# Editing a minibinder against an archaeal winged helix domain

A lone tyrosine stood among the leucines, phenylalanines and charged side chains of our site, on an archaeal ArnR1-like winged helix-turn-helix domain-containing protein. Nothing here was made or tested in a laboratory; all structures and outcomes were computed.

The target sequence: MVEVGKPEGVRSKLRIYLDILRVIEEEGEAIPTHILYKANLSHDRLTSYVGDLEQRGLIAQVTRGESRVYTLTPEGRKFLKELKRAEAFLSGFGISL

The starting binder, 75 residues long: EEEEEAKEMFKRFKKDFRRFLKEHGLDPDKFDKTFDILFDILLDDDDDDSPYDRYLRAYLLFYALAASAISAAAA

Folding the sequences together gives this model.
Amino acid sequence: MVEVGKPEGVRSKLRIYLDILRVIEEEGEAIPTHILYKANLSHDRLTSYVGDLEQRGLIAQVTRGESRVYTLTPEGRKFLKELKRAEAFLSGFGISL
Amino acid sequence: EEEEEAKEMFKRFKKDFRRFLKEHGLDPDKFDKTFDILFDILLDDDDDDSPYDRYLRAYLLFYALAASAISAAAA
Repeated sequence: MVEVGKPEGVRSKLRIYLDILRVIEEEGEAIPTHILYKANLSHDRLTSYVGDLEQRGLIAQVTRGESRVYTLTPEGRKFLKELKRAEAFLSGFGISL
Repeated sequence: EEEEEAKEMFKRFKKDFRRFLKEHGLDPDKFDKTFDILFDILLDDDDDDSPYDRYLRAYLLFYALAASAISAAAA
């Protein structure tokens, strides 16, 4: 498998976290199924990574009727914004996260 | 043991990086939470074999954060 600027392997943990955060940002409030599909994760990995993000305070679970959704916390929005900026800066040098 | 080495390298790097931010007119306190989160994520990456590789990725990423912030302010 060949990806520009990446070593052997598919995605780092940081990349996976950022993909999840991007999906939640895009949807505003994301159900777990949308995160799983759009961030291309198995169910077990989704549960683990979402749990870690929640524990770090970057996302929060909110109840909407009978559904539970995830949204970005203020800290999650700041973290994602900063990392997107750094990623864009690095991509100018051919480096990806 | 390797974790303790990585933590000591991170502490020294964070101190130097906070000084770098101050020298460029940035508030280091605004970056502390991002640093701590990124360090935890990078340290927990089991796929890498070497604390040295983790340190290099952290170094690159944190200086990219500073450079991008400086560039945005200077625009």

That tyrosine, Tyr17, met the binder's Ile41, which also touched target Lys13 and Leu14. The binder's second and third helices formed the starting interface.

A script chose the edits, and each step was compared with the working design, the best so far. Edited residues always belong to the binder, and the partners they touch to the target.

## Step 1: Asp40Lys, Leu65Phe, Ser68Gln

Asp40 formed a salt bridge with target Arg56, Leu65 lay against Glu82 and Ala86, and Ser68 met Arg85. The predicted verdict was destabilizing for binding. No reliable bound arrangement emerged, so we kept the starting design. Placing lysine opposite arginine may have turned attraction into repulsion.

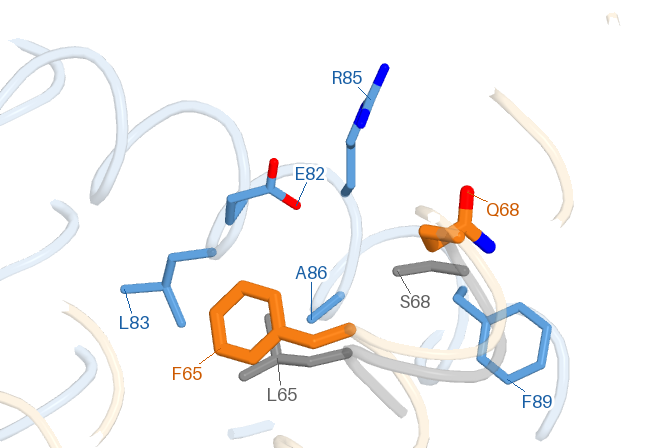
Leu65Phe and Ser68Gln near target Glu82, Arg85 and Ala86, with old side chains gray, new ones orange and target residues blue. In every panel, a dashed line is a polar contact in that particular model; the text counts only contacts that most of the models share.

## Step 2: Asp48Phe, Ala64Gly

Asp48, in a loop, had no steady partner, while Ala64 on helix 3 touched target Ala86 and Leu90. Against the target, this variant was predicted to perform better, and it became the working design. Phe48 settled against Gly5 and Lys6, while Gly64 only grazed the surface. Binder Asp45 and Arg57 gained hydrogen bonds to the Lys13 backbone and Ser12. The ring may have anchored the loop, though neither edit was tried alone.

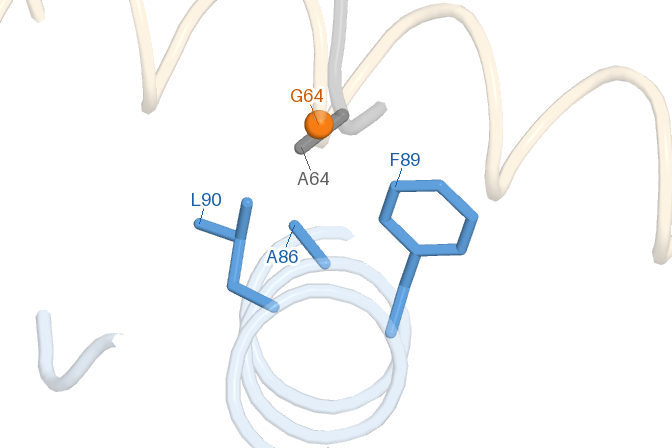
Ala64Gly beside target Ala86, Phe89 and Leu90.

## Step 3: Lys30Glu, Asp45Gln

Lys30 made a backbone hydrogen bond to target Lys78; Asp45 paired with Lys6 and hydrogen-bonded to the Lys13 backbone. We expected weaker binding from this variant and set it aside. Glu30 kept its bond, but Gln45 lost both interactions, suggesting that these lysines favored a short, negative partner.

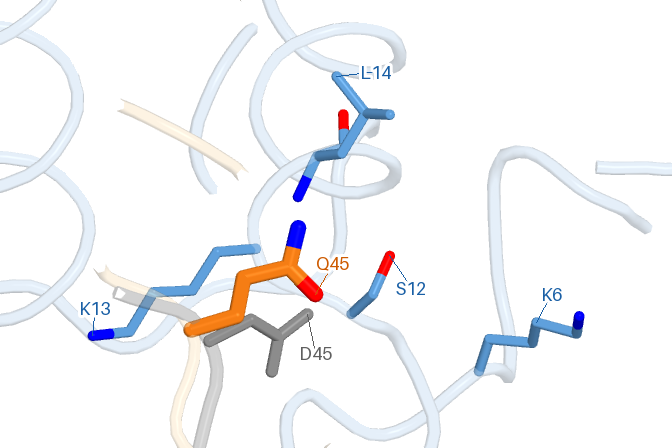
Asp45Gln near target Lys6, Ser12 and Lys13.

## Step 4: Phe31Arg, Arg57Asn, Leu65Phe

Phe31 brushed target Glu82, and Leu65 rested against it. Arg57 engaged Glu3, Ser12 and Leu97. In the model, this variant seemed to bind less strongly, so we left it. Arg31 remained marginal and Phe65 added Leu83 and Ala86, but Asn57 merely skimmed Val4. Asparagine was probably too short to replace arginine there.

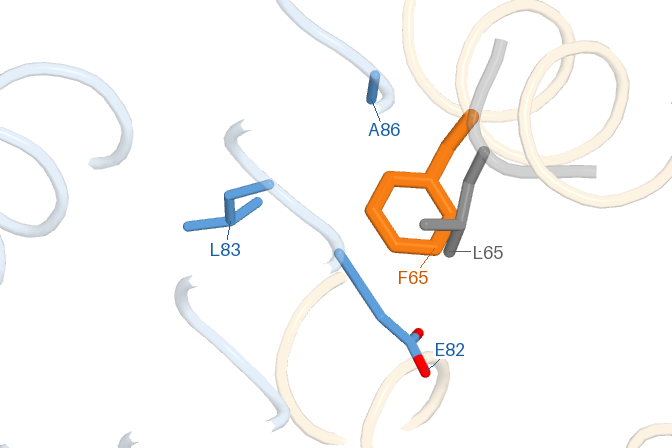
Leu65Phe against target Glu82, Leu83 and Ala86.

## Step 5: Asp45Tyr, Asp53Thr

Asp45 held target Lys6 and Lys13, while Asp53 touched Gly5. Once evaluated, this binder was predicted to bind far more weakly and was dropped. It could not be placed with confidence. As in step 3, losing the charge at 45 was a plausible cause, with tyrosine's bulk perhaps adding trouble.

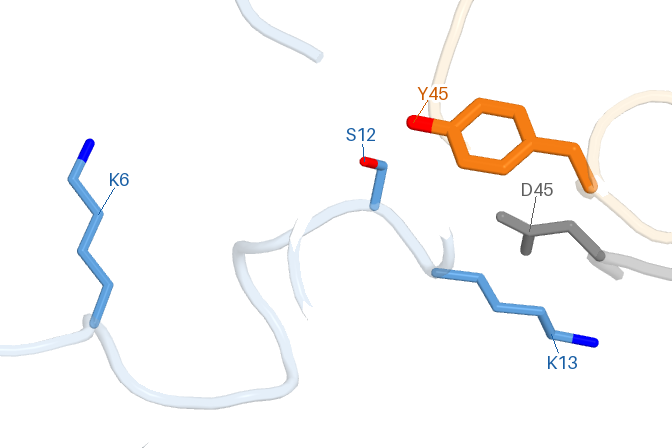
Asp45Tyr near target Lys6, Ser12 and Lys13.

## Step 6: Lys33Arg, Phe48Met

Lys33 now only grazed target Arg56 and Glu75, and Phe48 leaned on Gly5 and Lys6. Predicted binding deteriorated, leaving the working design unchanged. Arg33 gained a salt bridge to Glu75 and a hydrogen bond to the Arg56 backbone, but Met48 found no steady partner. A flexible chain apparently substituted poorly for the flat ring.

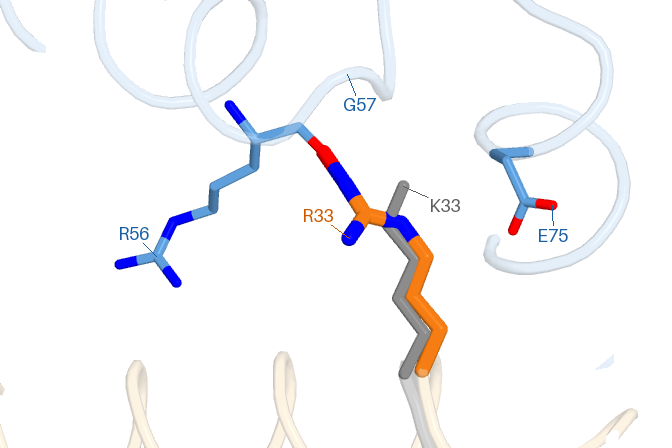
Lys33Arg near target Arg56, Gly57 and Glu75.

## Step 7: Lys33Ala, Phe48Val, Leu56Phe

Lys33 sat loosely by target Arg56 and Glu75, Phe48 covered Gly5 and Lys6, and Leu56 touched Val4. The computed verdict was destabilizing, and we moved on. None of the replacements held a steady contact. Valine probably lacked the reach, so being hydrophobic seemed insufficient at 48.

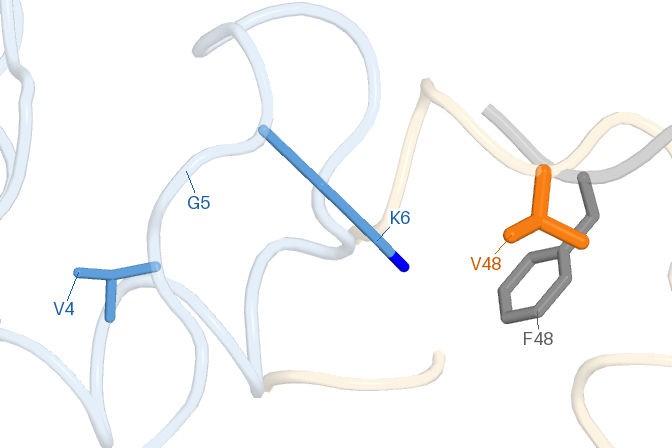
Phe48Val near target Val4, Gly5 and Lys6.

## Step 8: Phe48Met, Gly64His

Phe48 rested on the target's Gly5 and Lys6, and Gly64 lay just off Ala86, Phe89 and Leu90. This variant performed far worse in prediction and was discarded. No dependable complex appeared. Met48 had still allowed one in step 6, which pointed to histidine crowding the target helix.

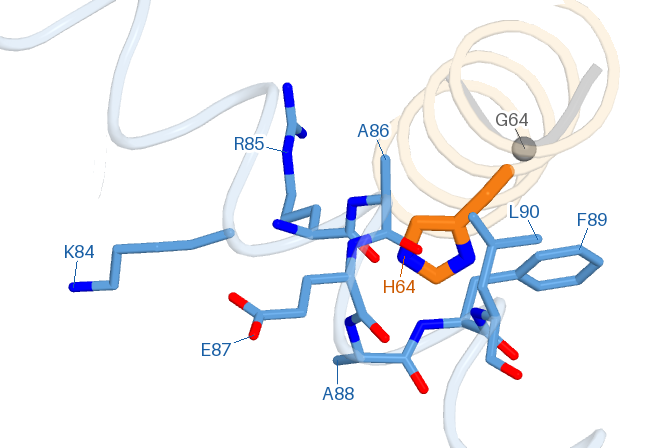
Gly64His, overlaid on the earlier design's pose, near target Ala86, Phe89 and Leu90.

## Step 9: Leu56Phe, Gly64Tyr

Leu56 contacted target Val4, while Gly64 faced Ala86, Phe89 and Leu90. Much weaker binding was expected, so neither edit stayed. Again the placement was unresolved. Since Phe56 had permitted a defined complex in step 7, the likelier problem was too little room for a ring at 64.

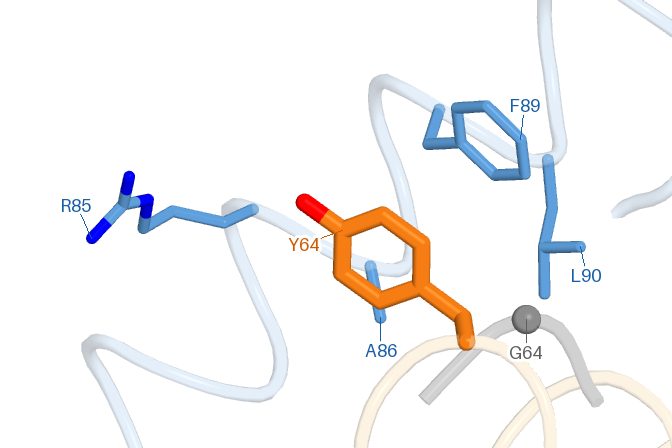
Gly64Tyr near target Ala86, Phe89 and Leu90.

## Step 10: Asp44Arg, Leu61Lys, Leu65Gln

Asp44 made a backbone hydrogen bond to target Lys13, Leu61 touched Leu14 and Leu97, and Leu65 met Glu82. The modelled variant seemed to bind far less strongly and was abandoned. It had no trustworthy bound position. A charge among leucines and an arginine beside Lys13 could each have been costly.

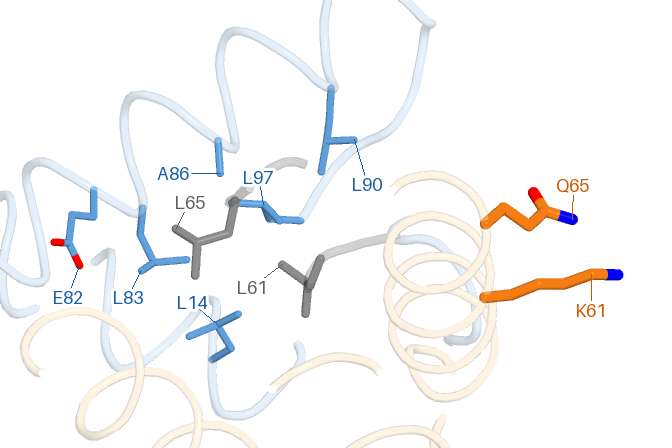
Leu61Lys and Leu65Gln, overlaid on the earlier design's pose, near target Leu14, Glu82 and Leu97.

## Step 11: Leu61Tyr, Tyr63Ile

Leu61 lay against target Leu14 and Leu97, whereas Tyr63 had no steady partner. On evaluation, this binder was predicted to bind more strongly, and we adopted both edits. Tyr61 kept those leucines, added Leu83 and hydrogen-bonded to Glu87; Ile63 stayed out of contact. Tyrosine plausibly suited a greasy patch with a polar rim, although the pair was never separated.

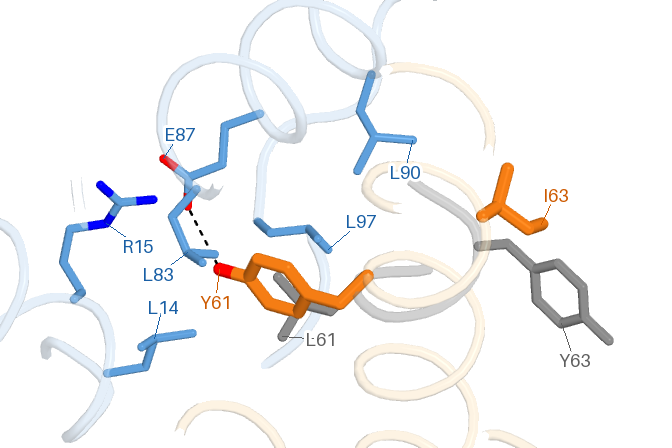
Leu61Tyr and Tyr63Ile, with target Leu14, Leu83, Glu87 and Leu97.

## Step 12: Ile37Ala, Leu42Lys, Phe48Asn

Ile37 touched target Leu58 and Phe79, Leu42 brushed Leu14, and Phe48 now spanned Gly5, Lys6, Val10, Arg11 and Ser12. Computed binding fell sharply, and we retained the working design. The complex became uncertain. All three edits took away hydrophobic character, so any could have contributed.

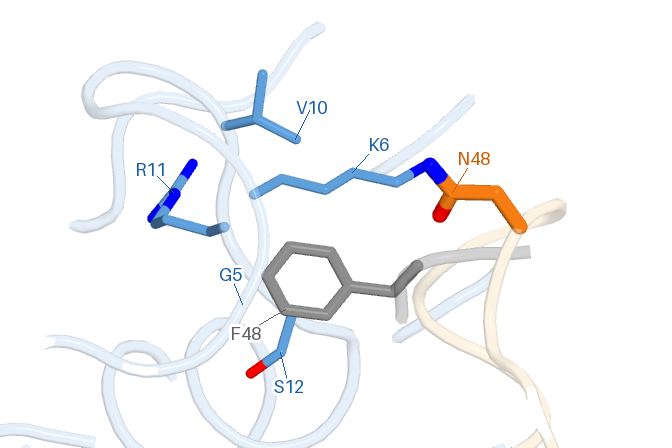
Phe48Asn, overlaid on the earlier design's pose, near target Gly5, Lys6 and Val10.

## Step 13: Leu38Ile, Asp44Glu, Leu56Ile

Leu38 met target Leu14 and Leu83, Asp44 paired with Lys13, and Leu56 touched Val4. The prediction was destabilizing for binding, so these went no further. Ile38 traded Leu14 for Phe79, and Ile56 lost Val4. Glu44 bridged Lys13 and Arg56 but approached target Asp52. That repulsion and the altered packing may have outweighed the added bridge.

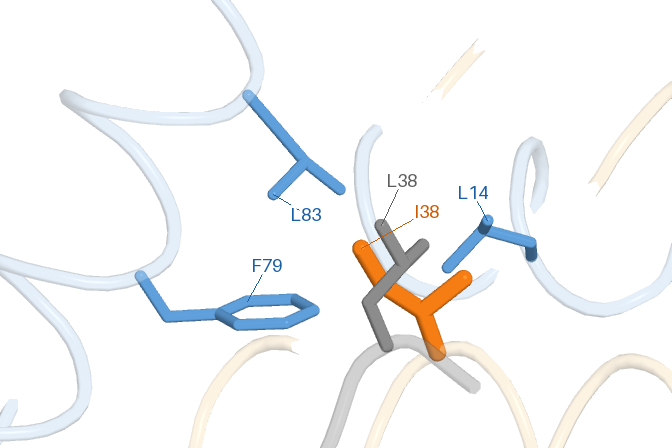
Leu38Ile among target Leu14, Phe79 and Leu83.

## Step 14: Arg54Lys, Ser68Thr

Arg54 had no steady partner, and Ser68 lay against target Arg85. This variant was predicted to perform on par with the working design, which stayed. Lys54 remained out of contact, while Thr68 added Phe89. The extra methyl group seemed tolerated without clear benefit.

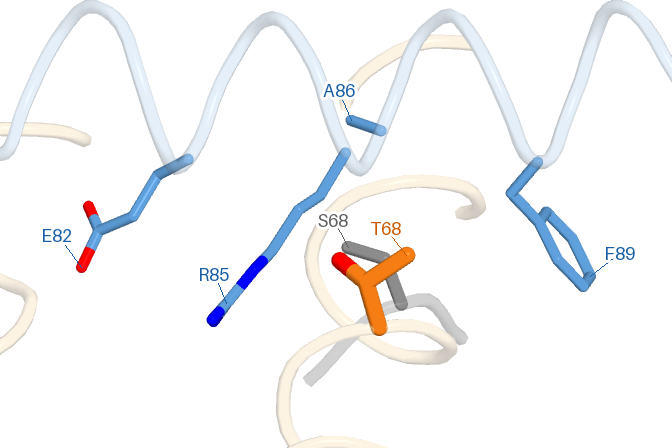
Ser68Thr beside target Arg85 and Phe89.

## Step 15: Asp47Thr, Ser68Thr

Asp47 made a backbone hydrogen bond to target Lys6, and Ser68 touched Arg85. We expected about the same binding and kept the working design. Thr68 again reached Phe89. Thr47 met Pro7, Val10 and Ser12, but binder Phe48 lost Val10 and Arg11, so the loop may simply have exchanged contacts.

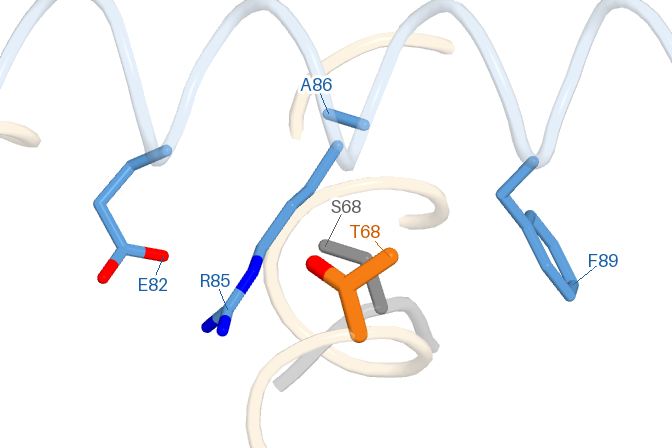
Ser68Thr near target Glu82, Arg85, Ala86 and Phe89.

## Step 16: Ile37Met, Tyr61Glu

Ile37 rested on target Leu58 and Phe79, while Tyr61 engaged Leu14, Leu83, Glu87 and Leu97. In prediction, the variant seemed to bind far less strongly, and we dropped it. No convincing arrangement emerged. Glutamate among leucines, facing another glutamate, was the likelier cause, echoing the lysine of step 10.

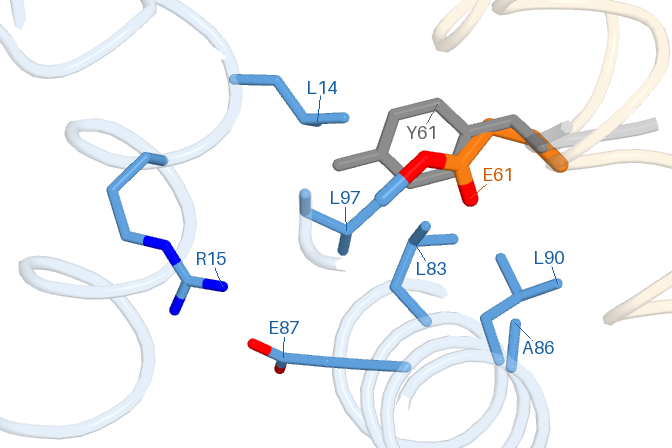
Tyr61Glu near target Leu14, Leu83, Glu87 and Leu97.

## Step 17: Asp40Lys, Arg57Phe

Asp40 paired with target Arg56, and Arg57 now touched just Val4. This binder was evaluated as a weaker one in prediction and was not kept. Phe57 reached Val4, Ser12 and Leu97, but Lys40 lost the salt bridge. As in step 1, the charge reversal was suspect, and it may have masked useful packing.

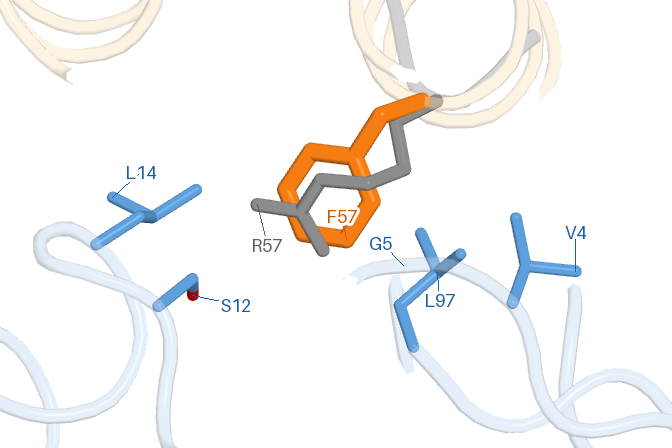
Arg57Phe near target Val4, Ser12 and Leu97.

## Step 18: Phe17Met, Leu38Val, Arg57Phe

Binder Phe17, on helix 1, had no steady partner. Leu38 touched target Leu14 and Leu83, and Arg57 met Val4. Predicted binding improved greatly, and all three edits entered the working design. Met17 stayed out of contact, Val38 added Phe79, and Phe57 covered Val4, Lys6, Ser12 and Leu97. With Asp40 intact, the ring may have paid off by linking both ends of the target chain, though no edit could take sole credit.

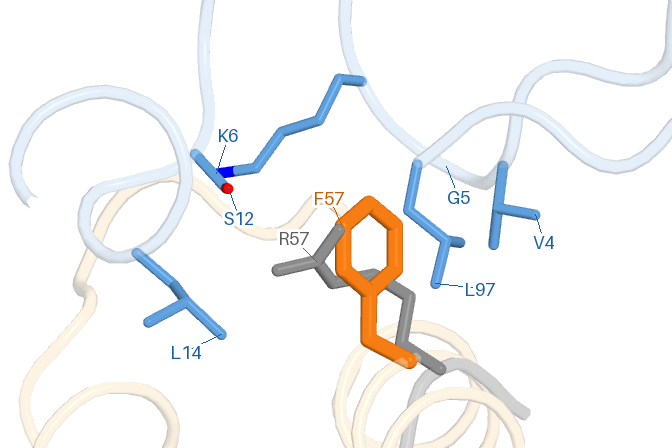
Arg57Phe among target Val4, Lys6, Ser12 and Leu97.

## Step 19: Leu60Asn, Ser68Thr

Leu60 lay against target Ile95 and Leu97, and Ser68 against Arg85 and Phe89. Modelled binding deteriorated steeply, so both edits were rejected. Asn60 retained only Ile95, Thr68 only Arg85, and binder Phe57 lost Val4. Since earlier Thr68 variants had been about neutral, the polar amide on this hydrophobic patch was the probable cause.

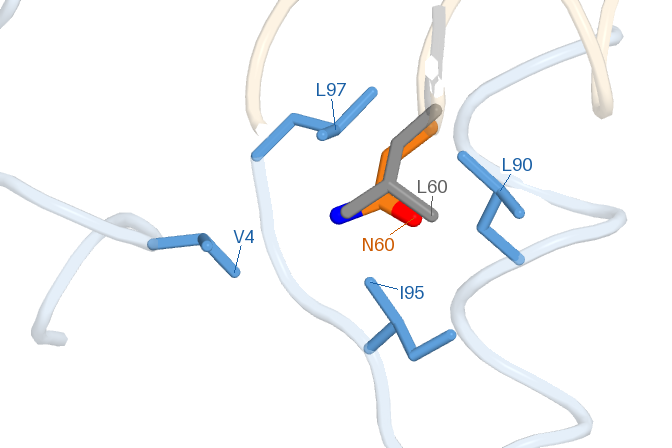
Leu60Asn near target Leu90, Ile95 and Leu97.

## What this target wanted

The best design came from step 18 and carried the edits of steps 2, 11 and 18. It was predicted to bind far better than the start, with a confidently modelled interface.

The final binder: EEEEEAKEMFKRFKKDMRRFLKEHGLDPDKFDKTFDIVFDILLDDDDFDSPYDRYLFAYLYFIGLAASAISAAAA

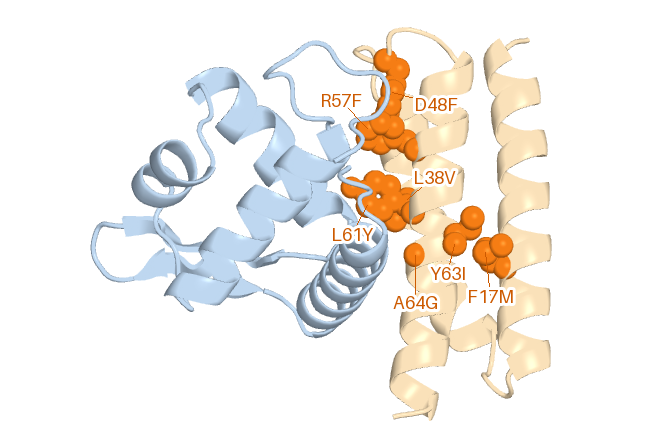
The final complex, with the target pale blue, the binder pale orange and side chains that differ from the start as orange spheres.

The predictions favored a hydrophobic center. Binder Ile37, Val38, Ile41 and Leu42 covered the patch around target Leu14, Tyr17 and Phe79, while Phe57, Leu60 and Leu65 extended the packing along helix 3. They also favored aromatic rings in particular places: Phe48 against the target's Lys6 loop, and Tyr61 among its leucines, within hydrogen-bonding reach of Glu87.

Around that center, they favored aspartates at binder positions 40, 44 and 45, facing target Arg56, Lys13 and Lys6. Position 64 appeared to need a very small residue, and 68 accepted serine or threonine.

The changes to avoid, inferred from edits made in combination, were positive charge at 40 or 44, loss of the acid at 45, loss of the ring at 48, a polar residue at 60, charge at 61 and bulk at 64.